# Side-chain swaps in a minibinder against ribosomal protein bL21

A binder at this site must cover exposed hydrophobic side chains, spread over strands and a loop, while accommodating an acid, a base and an amide beside them. The target is large ribosomal subunit protein bL21 from Nitratidesulfovibrio vulgaris. All structures and binding effects here are computed, not measured.

Target sequence: MYAIIETGGKQFRVEEGAKIFVEKLVAEAGSEIVIDKVLMLGGGAFSVGAPYVEGAKVTAEVVEHGRGEKLIVFKKWRRNDSRKKQGHRQDFTALKIKAIQA

Starting binder: GEEEAEEVKELIEEAAEEAKRKGRKEKYRKLTTLLEIFLNNLGNPLAFSPEEYREVTEKILAQQ

A model of the two together, with the target as the first chain:
Amino acid sequence: MYAIIETGGKQFRVEEGAKIFVEKLVAEAGSEIVIDKVLMLGGGAFSVGAPYVEGAKVTAEVVEHGRGEKLIVFKKWRRNDSRKKQGHRQDFTALKIKAIQA
Amino acid sequence: GEEEAEEVKELIEEAAEEAKRKGRKEKYRKLTTLLEIFLNNLGNPLAFSPEEYREVTEKILAQQ
């Protein structure tokens, strides 16, 4: 059984035991969260939301939070330009899917 | 490939338009959700194969 969930404006296909990387959530690492924005269930119980499946939820463990690194390529400046442009870092939360409940 | 993706998109769109034309509001909303899933998962490991999208479309259409 799998679910299509929505979090951080993105969609993920998940099964129990899957690890996914989502937009940063406000939750302590090691805690459990519930995702109730479930667009679809399949591979067993079948349901498609309009747009969310009522009563469906996905329980996930918050594994860790982190940031992606972005390499910044600066072209050589011709004067002492002290303004620095930092690369944009994307914060993420790693989740481990514990249960899918229809 | 890209030809199959376009065929899947057209399949879901045609089913959604037929549901809308027949006044099947719930089926229309579900097919719209399926189309959104399809469009948001292009270019990455897809949520479904083309065959799976066809199966889900048919299951939605078969519902009361």
């Amino acid at each position: 059984m799998y679910a299509i969930i929505e979090t951080g404006g993105k969609q993920f296909r998940v099964e129990e035991g899957a690890k996914i990387f989502v937009e940063k959530l406000v939750a302590e690492a090691g805690s459990e969260i519930v995702i109730d924005k479930v667009l679809m269930l399949g591979g067993g119980a079948f349901s498609v939301g309009a747009p969310y499946v009522e009563g469906a939820k996905v329980t996930a463990e918050v594994v860790e939070h982190g940031r992606g690194e972005k390499l910044i390529v600066f072209k050589k400046w011709r004067r002492n330009d002290s303004r620095k442009k930092q690369g944009h870092r994307q914060d993420f939360t790693a989740l481990k899917i514990k249960a899918i409940q229809a | 490939g890209e030809e199959e993706a376009e065929e899947v998109k057209e399949l879901i769109e045609e089913a959604a338009e037929e549901a809308k034309r027949k006044g099947r509001k719930e089926k229309y909303r579900k097919l719209t959700t399926l189309l959104e899933i399809f469009l948001n998962n292009l270019g990455n490991p897809l949520a479904f194969s083309p065959e799976e999208y066809r199966e889900v479309t048919e299951k939605i259409l078969a519902q009361q």

The target's strands present Tyr2, Ile4, Glu6, Gln11, Phe12, Arg13, Leu39 and Met40, and its loop presents Phe46, Val48, Gly49, Ala50 and Pro51. The 64-residue binder meets them with its second and third helices and the connecting loop. Swaps always refer to the binder, and each variant is compared with the incumbent, the best design so far.

## Phe48Pro/Val56Ala

Phe48, in the binder's loop, lies against target Tyr2, Ile4, Arg13 and Met40, and Val56, in helix 3, against target Met40 and Phe46. Shrinking both is expected to make little difference, so the starting design stays. Pro48 retains only Ile4 and Ala56 only Phe46, suggesting that the lost contacts are dispensable.

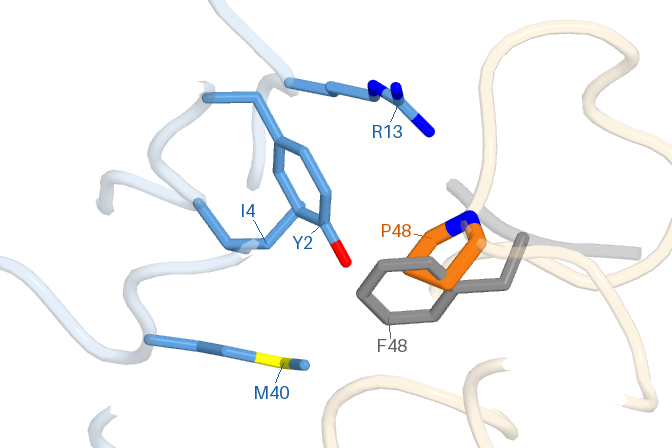
Phe48Pro beside target Tyr2, Ile4, Arg13 and Met40, with the old side chain gray, the new one orange and the target blue. The close-ups each come from a single predicted structure, whose polar contacts are dashed; only those that persist from model to model count as bonds in the text.

## Ile37Tyr/Glu52Ala

Ile37, in helix 2, covers target Ile4, Leu39 and Met40, while Glu52, in helix 3, forms a salt bridge with target Arg13. The pair is expected to hurt badly and is dropped. No reliable complex emerges. Tyrosine may crowd the hydrophobic patch, and alanine cannot pair with arginine; either could be responsible.

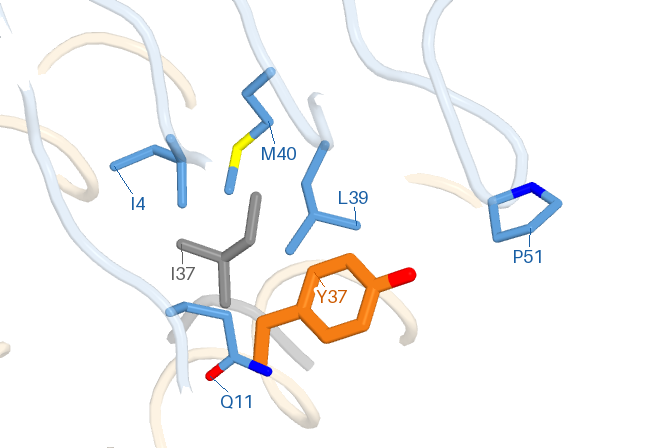
Ile37Tyr with target Ile4, Gln11, Leu39, Met40 and Pro51.

## Arg29His/Glu36Asp/Asn40Asp/Lys59Gln

In helix 2, Arg29 touches target Ala50, Glu36 sits near the like-charged target Glu6, and Asn40 meets target Gln11. Lys59, in helix 3, rests on target Phe46. These swaps are expected to hurt and are discarded. His29 and Gln59 keep their partners, Asp36 grazes Gln11, and Asp40 hydrogen-bonds to it. The contacts offer no clear explanation, though added negative charge near Glu6 may contribute.

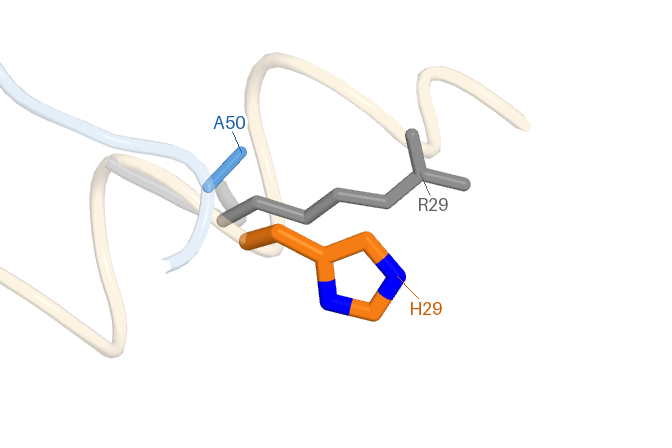
Arg29His beside target Ala50.

## Ile37Asn/Ile60Val

Ile37 occupies the target's Ile4, Leu39 and Met40 patch, and Ile60, in helix 3, contacts target Val48. This variant is expected to hurt severely and is set aside. Its placement is uncertain. A polar amide on a hydrophobic patch seems more disruptive than trimming isoleucine to valine, but the effects are not separated.

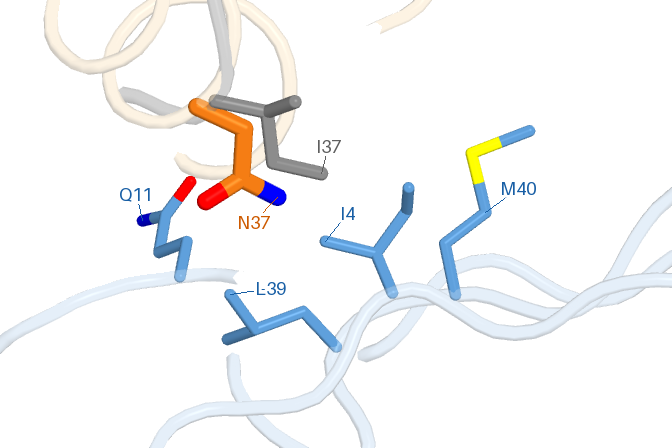
Ile37Asn, laid onto the incumbent's pose, with target Ile4, Gln11, Leu39 and Met40.

## Lys30Ala/Glu52Thr

Lys30, in helix 2, lies along target Val48, and Glu52 pairs with target Arg13. Replacing both is expected to hurt greatly, so the incumbent stands. The model finds no dependable arrangement, plausibly because alanine lacks lysine's reach and threonine lacks glutamate's charge.

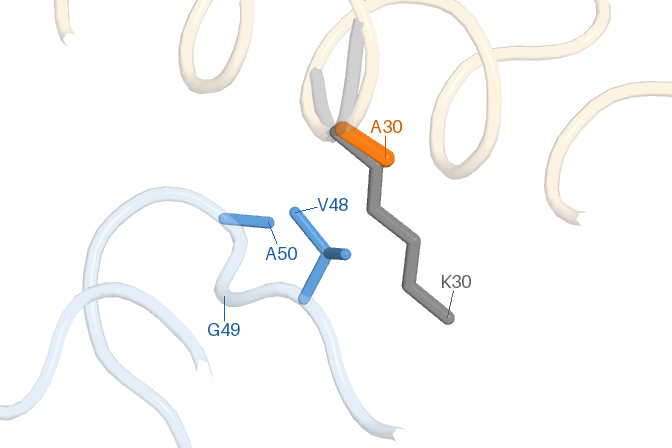
Lys30Ala, laid onto the incumbent's pose, with target Val48, Gly49 and Ala50.

## Glu36Arg/Leu46Asp

Glu36 faces the negative charge of target Glu6, while Leu46, in the binder's loop, has no steady partner. The swaps are expected to help, and both are carried forward. Arg36 forms a salt bridge with Glu6, and Asp46 brushes target Arg13. Turning repulsion into attraction probably outweighs losing binder Thr33's contact with target Pro51 and binder Asn41's hydrogen bond to target Gln11.

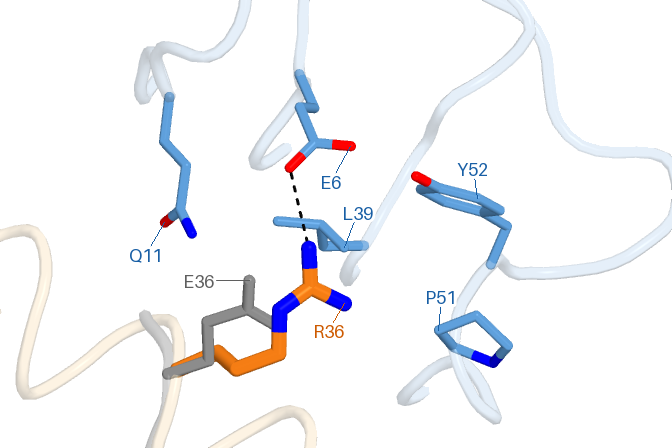
Glu36Arg with target Glu6, Gln11, Leu39, Pro51 and Tyr52.

## Lys30Arg/Phe48Leu

Lys30 contacts target Val48, and Phe48 spans target Tyr2, Ile4, Arg13 and Met40. Predicted binding is essentially unchanged, and neither swap is kept. Arg30 still reaches Val48, and Leu48 gives up only Arg13. Binder Thr33 regains target Pro51, and binder Ala47's backbone hydrogen-bonds to Arg13. An aromatic ring appears unnecessary at 48.

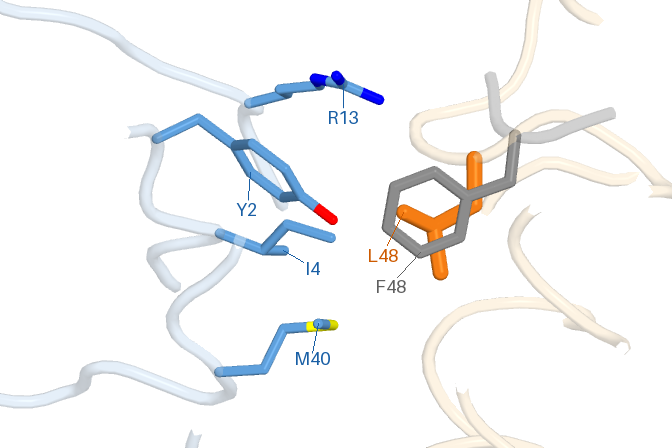
Phe48Leu with target Tyr2, Ile4, Arg13 and Met40.

## Asn40Ser/Phe48Trp

Asn40 rests against target Gln11, and Phe48 against the target surface around Tyr2 and Ile4. Together the swaps are expected to hurt substantially and are rejected. Ser40 hydrogen-bonds to Gln11, and Trp48 touches target Tyr2, Ile4 and Met40, but binder Val56 loses Met40. The bulky indole may displace helix 3, or serine may cover Gln11 too poorly.

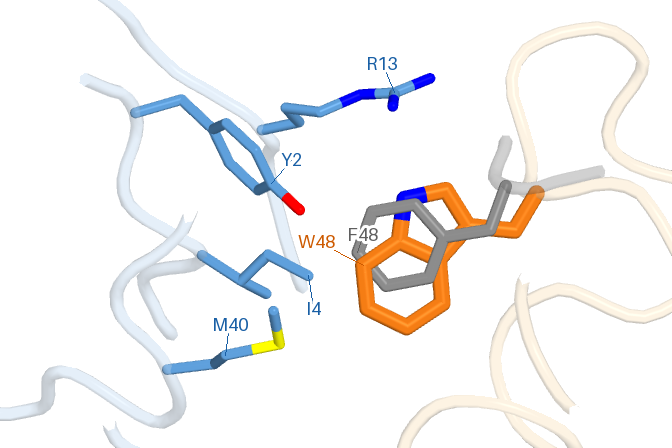
Phe48Trp with target Tyr2, Ile4, Arg13 and Met40.

## Thr33Gln/Arg36Glu

Thr33, in helix 2, nestles against target Leu39, Val48 and Gly49 and hydrogen-bonds to the Gly49 backbone. Arg36 pairs with target Glu6. This combination is expected to hurt heavily and is dropped. No trustworthy complex forms. Glu36 presumably restores the repulsion, but the starting design tolerated that, so glutamine may also fit poorly in threonine's tight space.

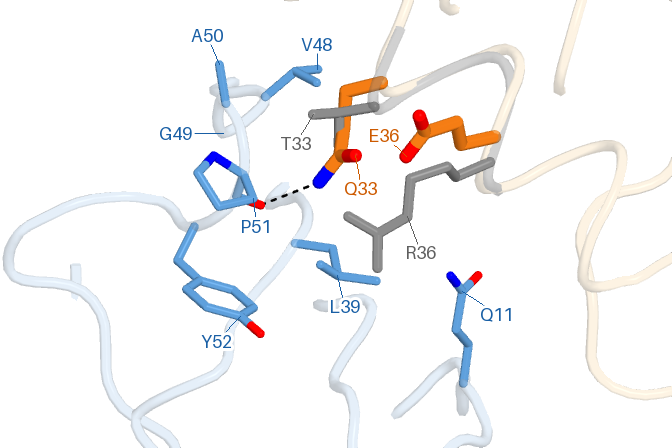
Thr33Gln/Arg36Glu with target Gln11, Leu39, Val48, Gly49, Ala50, Pro51 and Tyr52.

## Ile37Glu/Phe48Leu

Ile37 and Phe48 both contact target Ile4 and Met40, with Ile37 also reaching target Leu39. The variant is expected to hurt sharply, leaving the incumbent in place. Its binding mode is unresolved. Because Leu48 was tolerated earlier, the likelier cause is glutamate's charge on a hydrophobic surface.

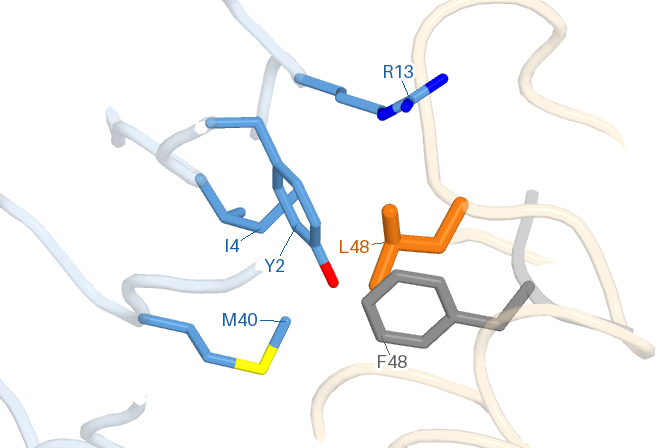
Phe48Leu beside target Tyr2, Ile4, Arg13 and Met40.

## Lys30Glu/Lys59Gly

Lys30 and Lys59 rest on the target's loop, at Val48 and Phe46 respectively. The expected effect is negligible, and the swaps are not retained. Glu30 keeps the Val48 contact, Gly59 only skims Phe46, and binder Thr33 picks up target Pro51. Position 30 seems to contribute through its carbon chain, whatever its charge.

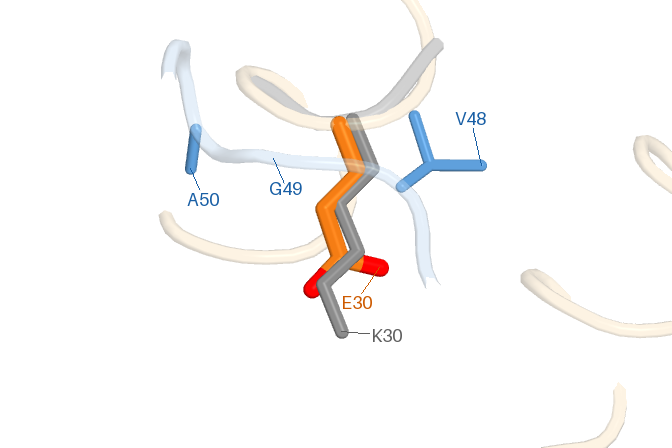
Lys30Glu with target Val48, Gly49 and Ala50.

## Glu18Arg/Gln63Glu

Glu18, in helix 1, makes no lasting target contact, and Gln63, near the binder's C-terminus, grazes target Phe46. This pair is expected to help and enters the incumbent. Arg18 remains clear of the target and Glu63 still only grazes Phe46, so the contacts do not explain the gain.

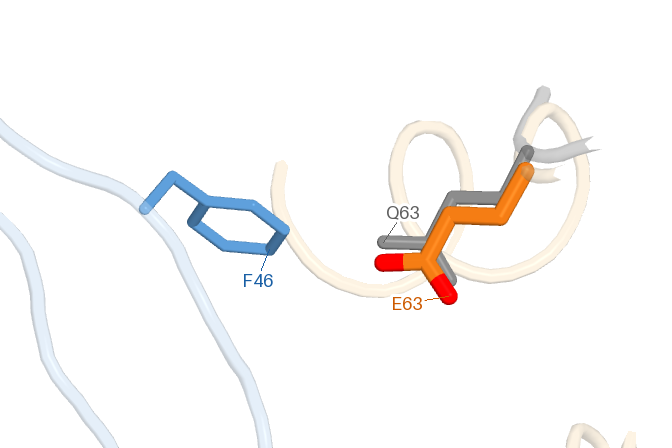
Gln63Glu beside target Phe46.

## Asn44Arg/Phe48Pro

In the binder's loop, Asn44 has no steady partner, and Phe48 now touches target Tyr2, Ile4 and Met40. The swaps are expected to help, and both are adopted. Arg44 hydrogen-bonds to the backbone of target Gln11, while Pro48 keeps only Ile4. Binder Thr33, Leu34 and Asn41 gain target Pro51, Val48 and Gln11 respectively, whereas binder Ile37 loses Ile4 and Val56 loses Met40. Pro48 earlier came with no gain, so arginine's reach is the likelier contributor.

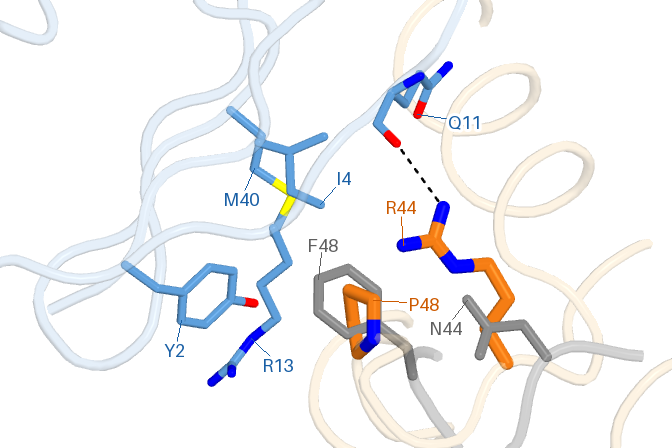
Asn44Arg/Phe48Pro with target Tyr2, Ile4, Gln11, Arg13 and Met40.

## Glu26Leu/Asn41Met/Val56Ala/Lys59Ala

In helix 2, Glu26 brushes target Ala50 and Asn41 hydrogen-bonds to target Gln11. Val56 and Lys59 lie against target Phe46, with Lys59 also bonding to its backbone. The set is expected to help and becomes the incumbent.

Met41 contacts target Ile4 and Gln11, Ala56 keeps Phe46, and Leu26 and Ala59 touch their partners only lightly. Binder Ile37 regains Ile4, Asn40 hydrogen-bonds to Gln11, and Glu52 again pairs with target Arg13. Methionine may extend the hydrophobic cover while the alanines let helix 3 settle, though no swap is isolated.

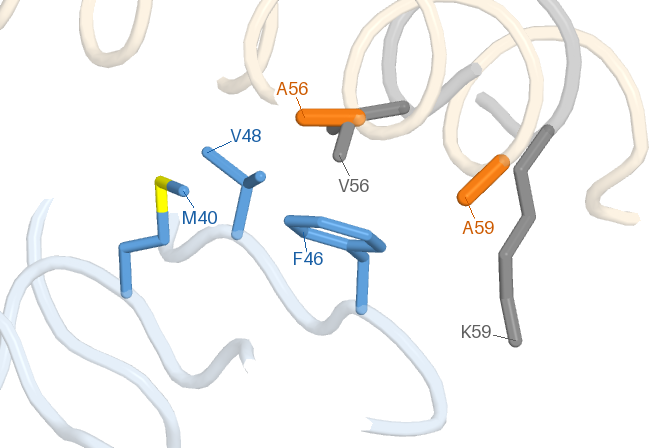
Val56Ala/Lys59Ala with target Met40, Phe46 and Val48.

## Asp46Glu/Pro48Arg

In the binder's loop, Asp46 sits against target Arg13 and Pro48 against target Ile4. These swaps are expected to hurt markedly and are abandoned. The complex cannot be placed reliably. Arg48 would bring positive charge beside Ile4 and Arg13, which seems more damaging than lengthening an acid.

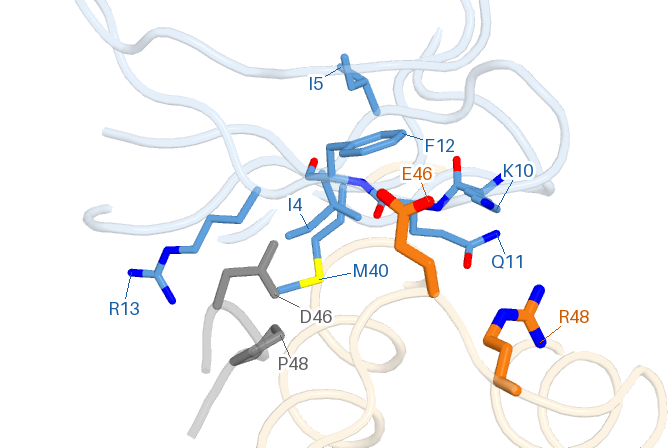
Asp46Glu/Pro48Arg, laid onto the incumbent's pose, with target Ile4, Gln11, Phe12, Arg13 and Met40.

## Lys30Phe/Ala47Leu

Lys30 now touches target Val48 and Ala50, and Ala47, in the binder's loop, skims target Arg13. Enlarging both is expected to hurt a great deal, so the incumbent remains. No convincing pose results. Either a rigid ring against the target's loop or a leucine beside Arg13 could obstruct the fit.

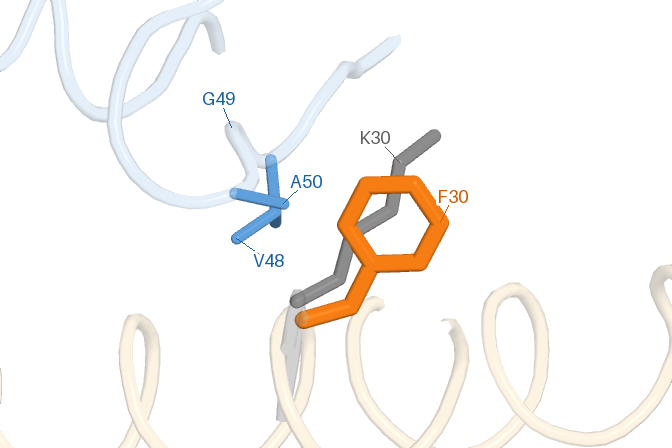
Lys30Phe with target Val48, Gly49 and Ala50.

## Lys30Gln/Glu55Asn

Lys30 spans target Val48 and Ala50, and Glu55, in helix 3, contacts target Phe46. The variant is expected neither to help nor to hurt appreciably and is not adopted. Gln30 loses Ala50 but touches Val48 and hydrogen-bonds to its backbone, while Asn55 keeps Phe46. Another long, flexible side chain thus appears adequate at 30.

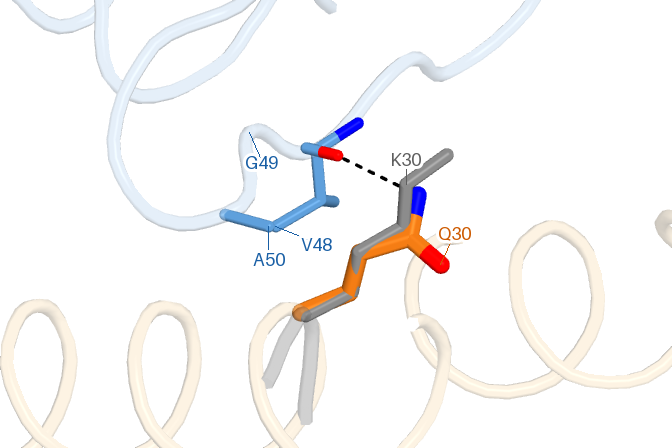
Lys30Gln with target Val48, Gly49 and Ala50.

## Leu26Ile/Asn40Gln/Pro48Ala/Glu52Ile

Leu26 grazes target Ala50, Asn40 hydrogen-bonds to target Gln11, and Pro48 touches target Ile4. Glu52 pairs with target Arg13, hydrogen-bonds to target Tyr2 and contacts target Phe46. The swaps are expected to hurt severely and are discarded. The pose is again uncertain. Isoleucine can make neither of Glu52's polar bonds, making it the leading suspect, though the other swaps may contribute.

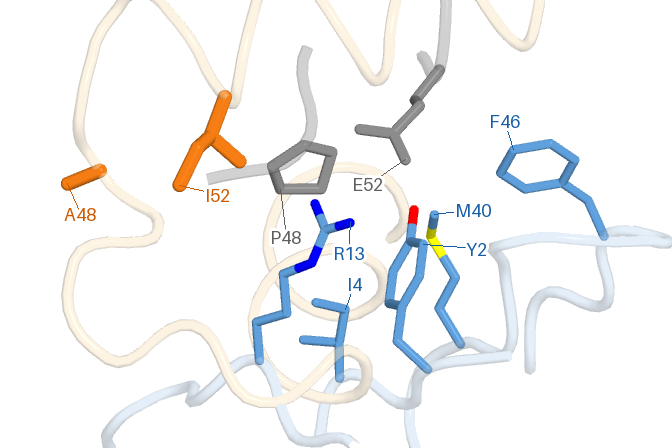
Pro48Ala/Glu52Ile, laid onto the incumbent's pose, with target Tyr2, Ile4, Arg13, Met40 and Phe46.

## Lys30Asn/Arg36Asn/Asn40Thr/Arg44Ser

Lys30 lies on target Val48 and Ala50, Arg36 pairs with target Glu6, and Asn40 and Arg44 hydrogen-bond to target Gln11. This set is expected to hurt greatly and is not kept. Asn36 and Ser44 lose steady contact, while Asn30 and Thr40 only brush their partners. Binder Ala59 gains target Phe46, but Thr33 loses target Leu39 and Pro51, and Ile37 loses target Ile4. The replacements probably lack the reach to hold helix 2 in place.

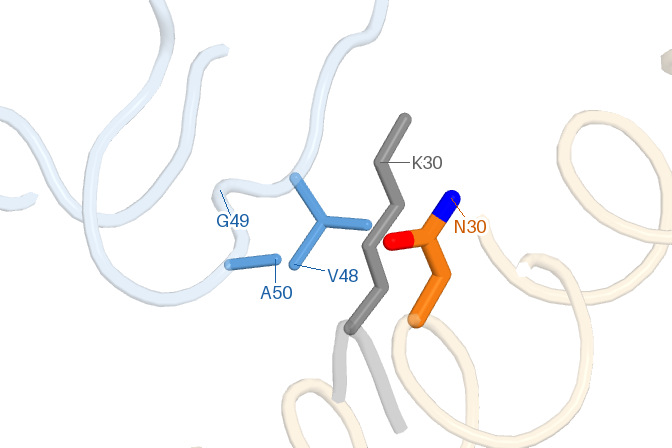
Lys30Asn with target Val48, Gly49 and Ala50.

## The final design

The best design carries Glu18Arg/Glu26Leu/Glu36Arg/Asn41Met/Asn44Arg/Leu46Asp/Phe48Pro/Val56Ala/Lys59Ala/Gln63Glu. It is predicted to bind far better than the starting design, with a confidently modelled interface.

Final binder: GEEEAEEVKELIEEAAERAKRKGRKLKYRKLTTLLRIFLNMLGRPDAPSPEEYREATEAILAEQ

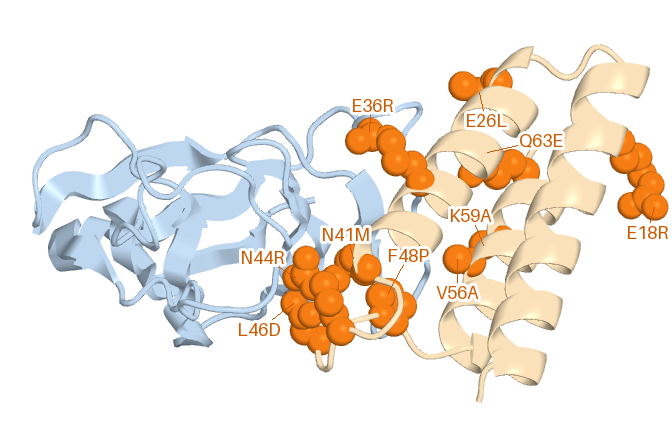
The final complex, with the target pale blue, the binder pale orange and side chains that differ from the start as orange spheres.

## What the predictions favor

Because swaps come in groups, these preferences are inferences. The predictions favor a hydrophobic center on helix 2, with Ile37 over target Ile4, Leu39 and Met40, Met41 beside it, and a compact Thr33 bonded to the backbone of target Gly49. Leu34 and Ile60 cover target Val48.

Around this center, they favor complementary polar groups: Arg36 for target Glu6, Glu52 for target Arg13 and Tyr2, Asp46 near Arg13, and Asn40 and Arg44 for target Gln11. Binder position 30 suits a long, flexible side chain of any charge. Position 48 accepts phenylalanine, leucine or proline, and alanine suffices at 56 and 59, facing target Phe46.

The changes to avoid are polar, charged or aromatic replacements at binder position 37, an acid at 36, and removal of Glu52 or Asn40. Glutamine at 33, short or aromatic side chains at 30, leucine at 47, and tryptophan, arginine or alanine at 48 also appear only in variants predicted to bind much worse.